A nanobody against a helix-turn-helix protein from Dinghuibacter

The target is a helix-turn-helix protein from Dinghuibacter, or possibly one domain of it. Its binding site combines a helical stretch near the N-terminus with the end of a later helix and the loop that follows.

Target sequence: MEEKDTIWLGKFAAHLAGLMEAKGMSQRRLATLSGISLGKINKVVHAKANLTLTTLRKLAEGLDLPPSKLLDFDAE

Starting nanobody: QVQLVQSGGGLVQAGGSLRLSCAASVRISRIYIMGWYRQAPGKQRELVADIIISSNTYYADSGKGRFTISRDNAKNTVYLQMNRLKPEDTAVYYCHALILTDKVEEAWGQGTQVTVSS

The predicted pose of the binder on its target:
């Protein structure tokens, strides 16, 4: 995985973790609401997994947010 | 500009234990991910374990159940406790940090050799 990809996934991971914290939502609760496995969510918040667009949609649904909010972070 | 200073490592017999340490030049409570990678000769660098700012941990399968990552904010240090070491754990171990503030930075330690003899 390229260095730019590692940084980008790290930024996404930190942003997602922040959205979860703002909603008081645990990884386990998000797994239940999104239908995504707990293990996959943990990999994502550790920047160890790349997402498909459909996984992004499911995470957004679990957080009750539009998908655009999940990508609303500074990618630089 | 973040510097990671590693200590620990060395030679140990199979079944033994080692504790690796990594101290950061900035407060580790402000670093999103810190962790450990390893690289054996002729192999690609691979993740061993990491810990995120919430203290949630992730372990690669190779050391799961034998390795424990932890952090001590007071000592500004992240530790990797490695138990029941196997010759297959022989590698250079690297501390890694991903700082995700306004000035994003990825940092690596210089590496420490871990050698597990049969």
């Amino acid at each position: 995985m390229e260095e730019k990809d590692t940084i980008w996934l790290g930024k996404f991971a930190a942003h997602l973790a922040g959205l979860m914290e703002a909603k008081g939502m645990s990884q386990r609760r998000l797994a239940t609401l999104s239908g995504i496995s707990l293990g996959k969510i943990n990999k994502v918040v550790h920047a160890k997994a790349n997402l498909t667009l459909t996984t992004l949609r499911k995470l957004a649904e679990g957080l009750d947010l539009p998908p655009s909010k999940l990508l609303d972070f500074d990618a630089e | 500009q973040v510097q990671l200073v590693q200590s620990g490592g060395g030679l140990v017999q199979a079944g033994g234990s080692l504790r690796l340490s990594c101290a950061a030049s900035v407060r580790i409570s402000r670093i999103y991910i810190m962790g450990w990678y390893r690289q054996a000769p002729g192999k690609q660098r691979e993740l061993v374990a990491d810990i995120i700012i919430s203290s949630n941990t992730y372990y690669a399968d190779s050391g799961k159940g034998r390795f424990t990552i932890s952090r001590d904010n007071a000592k500004n240090t992240v530790y990797l406790q490695m138990n029941r070491l196997k010759p297959e754990d022989t590698a250079v171990y690297y501390c890694h940090a991903l700082i995700l503030t306004d000035k994003v930075e990825e940092a690596w330690g210089q590496g420490t050799q871990v050698t597990v003899s049969s």

Residues are numbered sequentially along each chain, without an antibody numbering scheme. Every structure and binding outcome here comes from computation, not experiment. Each round edits the baseline, the best design so far.

In the first round, the pair Y32R and N56W seems highly unfavorable to predicted binding. In the baseline, Y32 of CDR1 lies against target A13 and A14 and hydrogen-bonds to the backbone of A13 and V45, while N56 of CDR2 hydrogen-bonds to target H46. The variant has no reliable pose, and the two effects cannot be separated.

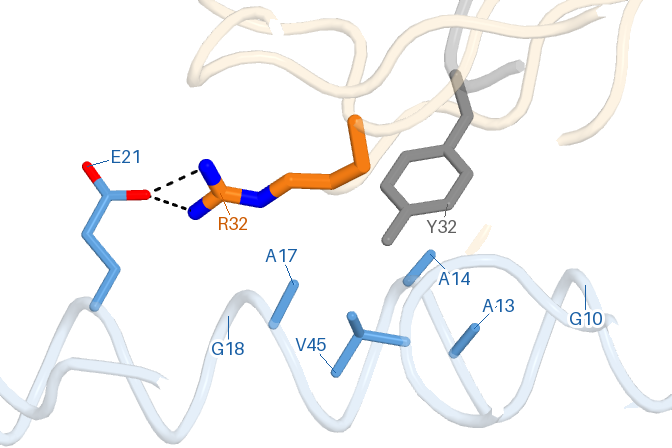
Y32R near target A13, A14 and V45, with the old side chain gray, the new one orange and target residues blue, as in all close-ups. Only one of the repeated predictions is pictured each time, with dashes for its possible hydrogen bonds; the text goes by what most predictions agree on, which may be fewer bonds.

Set against the baseline, D50E in CDR2 is predicted to perform about equally. D50 hydrogen-bonds to target H46 and forms a salt bridge with K48. The longer E50 keeps the acidic group but, in a different pose, bonds to Q27, N42 and H46, which may offset the missing bridge. The baseline keeps D50.

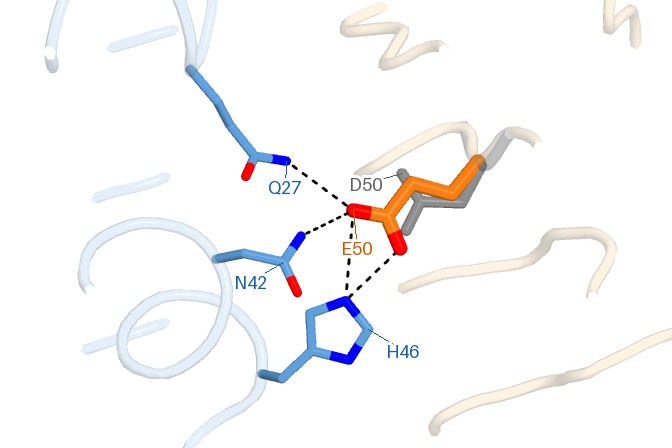
D50E with target Q27, N42 and H46, the old binder laid onto the new pose.

Together, Y32P and L98I render the binder far less potent in prediction. L98, in CDR3, only grazes target T6, I7 and G10, whereas Y32 has substantial contacts that proline is ill equipped to replace. Suspicion falls on Y32P, but no trustworthy pose emerges and neither edit is isolated.

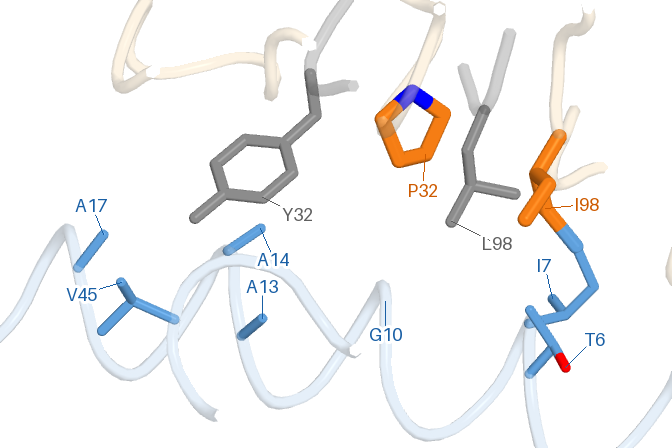
Y32P and L98I with target T6, I7, G10, A13, A14 and V45.

Compared with the baseline, Y32N computes as much worse. This single edit is enough to leave the pose unresolved. Asparagine can hydrogen-bond, but it probably lacks the reach to meet the target backbone and the broad ring to cover A13 and A14.

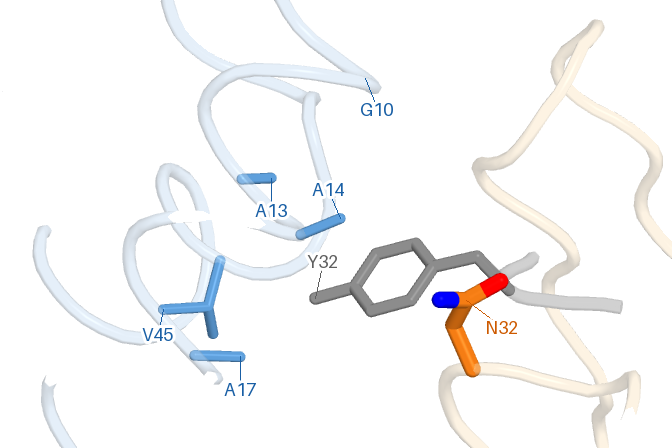
Y32N beside target A13, A14 and V45.

Placed in the baseline, Y32G with I52L appears very unfavorable to predicted binding. Glycine removes the tyrosine side chain altogether, and leucine reshapes a CDR2 residue that rests on target V45 and H46. The variant cannot be placed with confidence. Either edit may contribute, though every replacement of Y32 so far has ended this way.

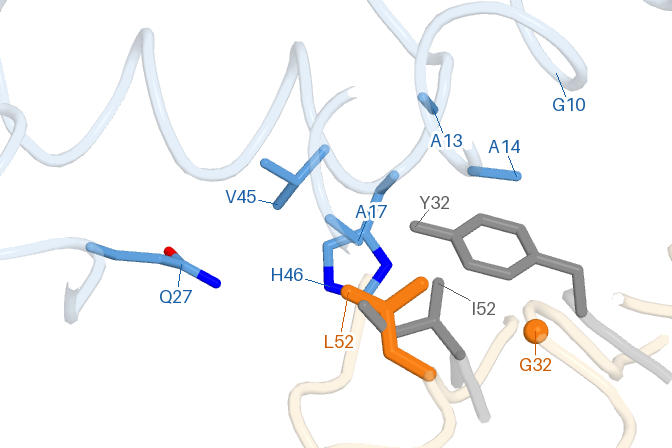
Y32G and I52L near target A13, A14, V45 and H46.

V104P, in CDR3, is predicted to outperform the baseline. Proline sits against target I7 and K11 just as valine does. The gain appears nearby, where the binder's E106 now packs against target E3 and T6 and makes a backbone hydrogen bond to E3. Proline restricts the backbone and may hold the loop in a shape that suits this helix. V104P joins the baseline.

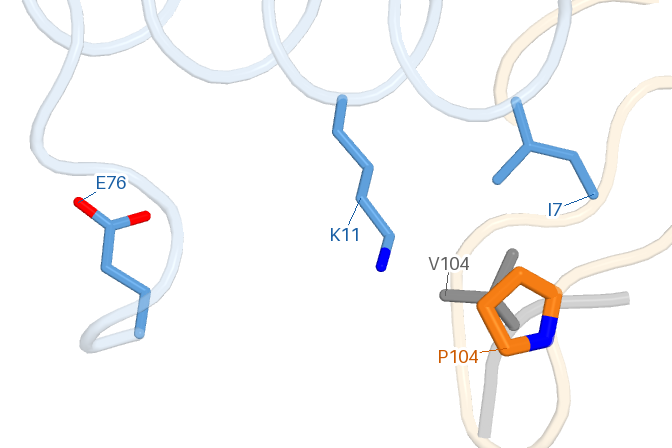
V104P with target I7, K11 and E76.

Y58V, in CDR2, makes the binder much less potent by computation. Tyrosine spans target K43, H46 and K48, while valine reaches only H46. Hydrogen bonds from binder N56 to H46 and from the binder T57 backbone to N42 also disappear. Valine seems too short to support this part of the interface.

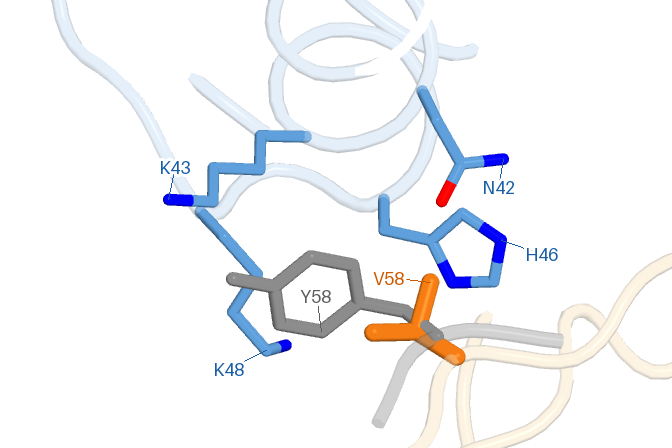
Y58V with target N42, K43, H46 and K48.

Versus the baseline, D50Y with Y58A scores far worse in the model. The pair removes both the charge that meets target K48 and the ring that lies against it, and no dependable pose remains. The damage cannot be assigned to one edit, though alanine is shorter even than valine.

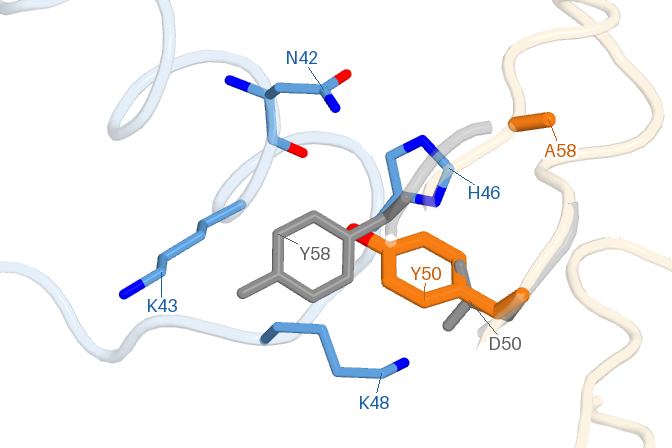
D50Y and Y58A near target K43, H46 and K48, the variant laid onto the earlier design's pose.

It seems that E106H, in CDR3, is unfavorable to predicted binding. Histidine removes a like-charge approach to target E3, still packs there and hydrogen-bonds to T6, but the backbone bond to E3 goes. Elsewhere, binder Y32 gains contact with A17 and N56 bonds to N42, while T57 loses its bond to N42 and L98 leaves T6. Relieving an apparent repulsion may not repay this rearrangement, so E106 stays.

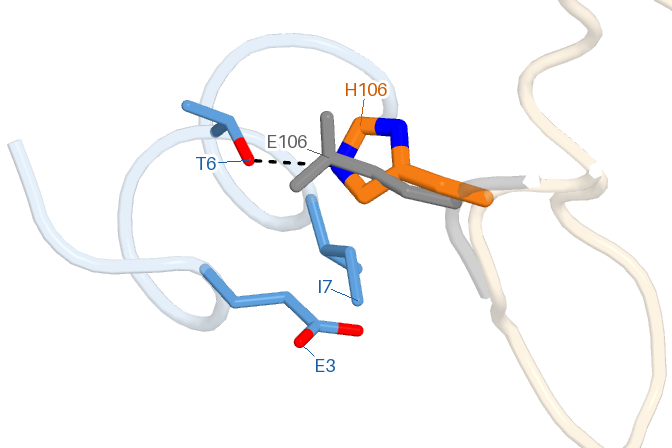
E106H beside target E3, T6 and I7.

Y58E is predicted to underperform the baseline by a wide margin. An acid might seem suited to target K43 and K48, yet glutamate engages neither and only brushes H46. The binder's Y59 comes against N42 and H46, while Y32 loses its packing on A13 and both bonds to the target backbone. Position 58 apparently needs nonpolar surface more than complementary charge.

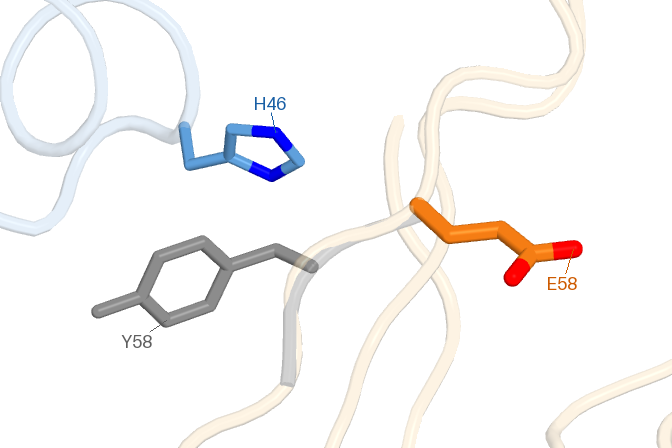
Y58E with target H46, the old binder laid onto the new pose.

I52L on its own renders the binder far less potent in prediction. Both isomers touch target H46, but with leucine, binder Y32 loses its bonds to A13 and V45, and T57 loses its bond to N42. Isoleucine branches closer to the backbone, and that shape may seat the nanobody so that these bonds can form.

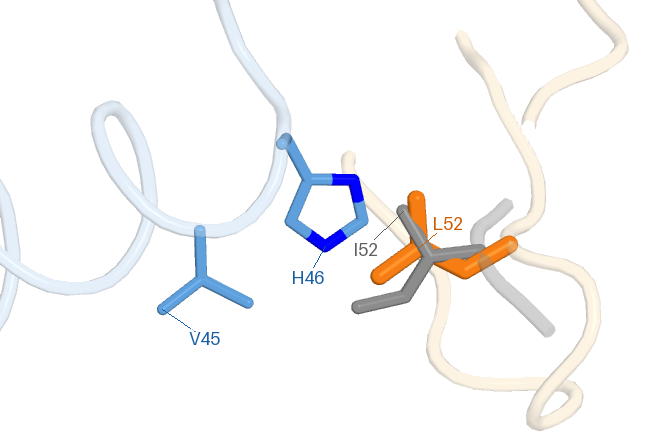
I52L beside target V45 and H46.

Against the baseline, Y58L computes as better. Leucine keeps tyrosine's packing on target K43, H46 and K48, so the aromatic ring and hydroxyl appear dispensable. Longer than valine and uncharged, unlike glutamate, it plausibly suits the hydrocarbon stems of the lysines. The contacts do not explain its advantage over tyrosine. Y58L is carried forward.

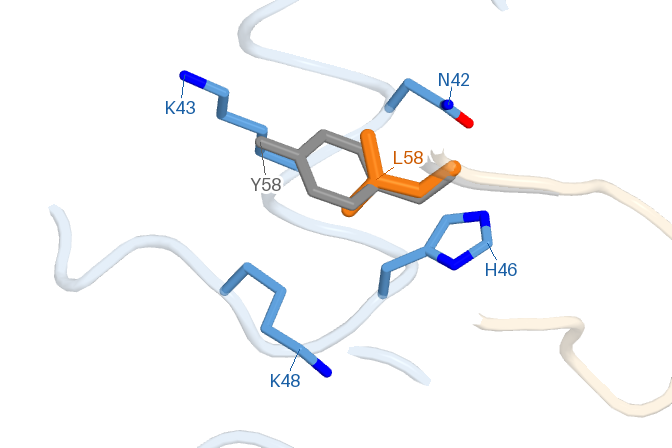
Y58L with target N42, K43, H46 and K48.

D50S looks strongly unfavorable to predicted binding. Serine retains a hydrogen bond to target H46 but cannot form the salt bridge with K48, and binder Y32 loses its bond to V45. Since glutamate is tolerated here, the likely lesson is that an acidic group matters and a hydrogen bond to H46 alone is insufficient.

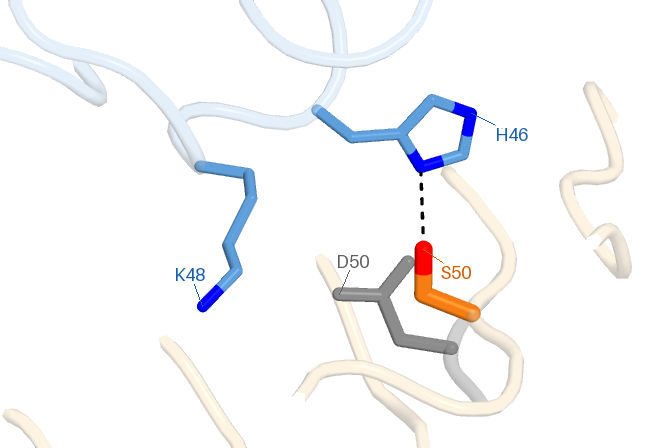
D50S with target H46 and K48.

The pair I52Y and N56F is predicted to fall far short of the baseline. Two aromatic rings replace the isoleucine resting on target V45 and H46 and the asparagine bonded to H46. Crowding is plausible, but without a credible pose neither the cause nor each edit's share is clear.

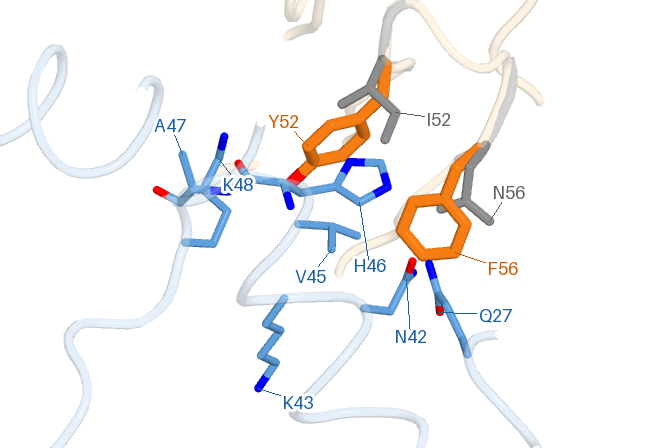
I52Y and N56F near target N42, V45 and H46, the variant laid onto the earlier design's pose.

S55G with N56S, both in CDR2, renders the binder more potent in prediction. Position 55 makes no lasting target contact before or after. Where N56 bonds only to target H46, S56 hydrogen-bonds to Q27, N42 and H46 and adds a backbone bond to H46, although the binder's T57 lets go of N42. The small serine may nestle closer, and glycine may help the loop turn. The credit belongs to the pair, and both edits enter the baseline.

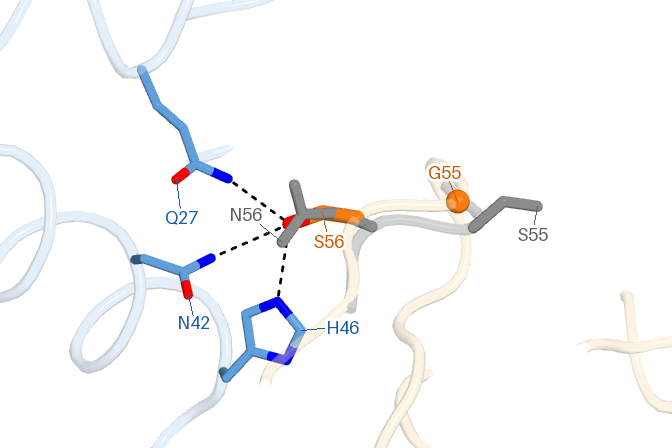
S55G and N56S with target Q27, N42 and H46.

Relative to the baseline, D50Q with L100H computes as far worse. Glutamine removes the charge facing target K48, and histidine puts a polar ring where L100 of CDR3 lies against target G10 and K11. The pose is uncertain, and either edit could be responsible.

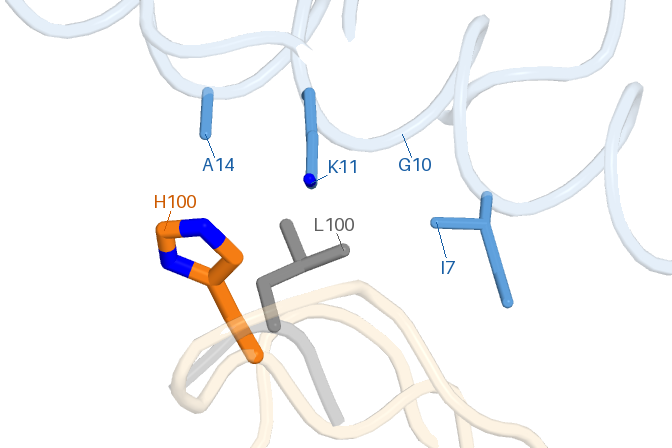
L100H near target I7, G10, K11 and A14, the variant laid onto the earlier design's pose.

It seems that D50H is highly unfavorable to predicted binding. Histidine rests against target H46 and K48 but makes neither aspartate's hydrogen bond nor its salt bridge. Mere contact apparently cannot replace an acidic group, and the baseline keeps D50.

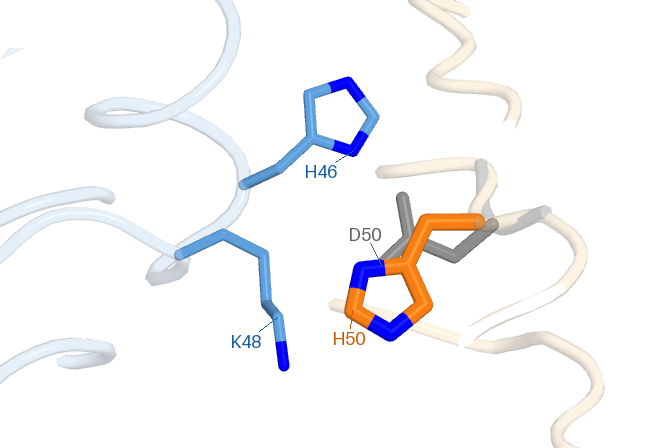
D50H with target H46 and K48.

The best design overall carries S55G, N56S, Y58L and V104P. It is predicted to bind far better than the start, with a confidently modelled interface.

Final nanobody: QVQLVQSGGGLVQAGGSLRLSCAASVRISRIYIMGWYRQAPGKQRELVADIIISGSTLYADSGKGRFTISRDNAKNTVYLQMNRLKPEDTAVYYCHALILTDKPEEAWGQGTQVTVSS

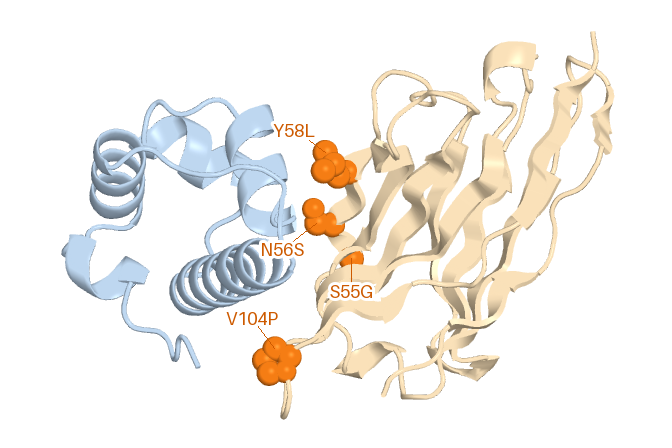
The final complex, with the target pale blue, the binder pale orange and side chains that differ from the start as orange spheres.

For this target, the predictions favor a binder that surrounds H46 and K48 while also covering the N-terminal helix. At the first patch, CDR2 does best with an acid at 50, isoleucine at 52, leucine at 58 and a small hydrogen-bonding serine at 56, accompanied by glycine at 55. Binder I33 and framework L47 add packing there but were never varied. Tyrosine at 32 links the two patches by reaching the backbone of target A13 and V45. Along the helix, CDR3 supplies nonpolar leucines at 98 and 100 and is favored with proline at 104 and glutamate over histidine at 106.

The predictions argue against replacing Y32, removing the acid at 50, putting leucine at 52, or making position 58 short or acidic. Aromatic rings at 52 and 56 also look risky, though they appear only in paired edits.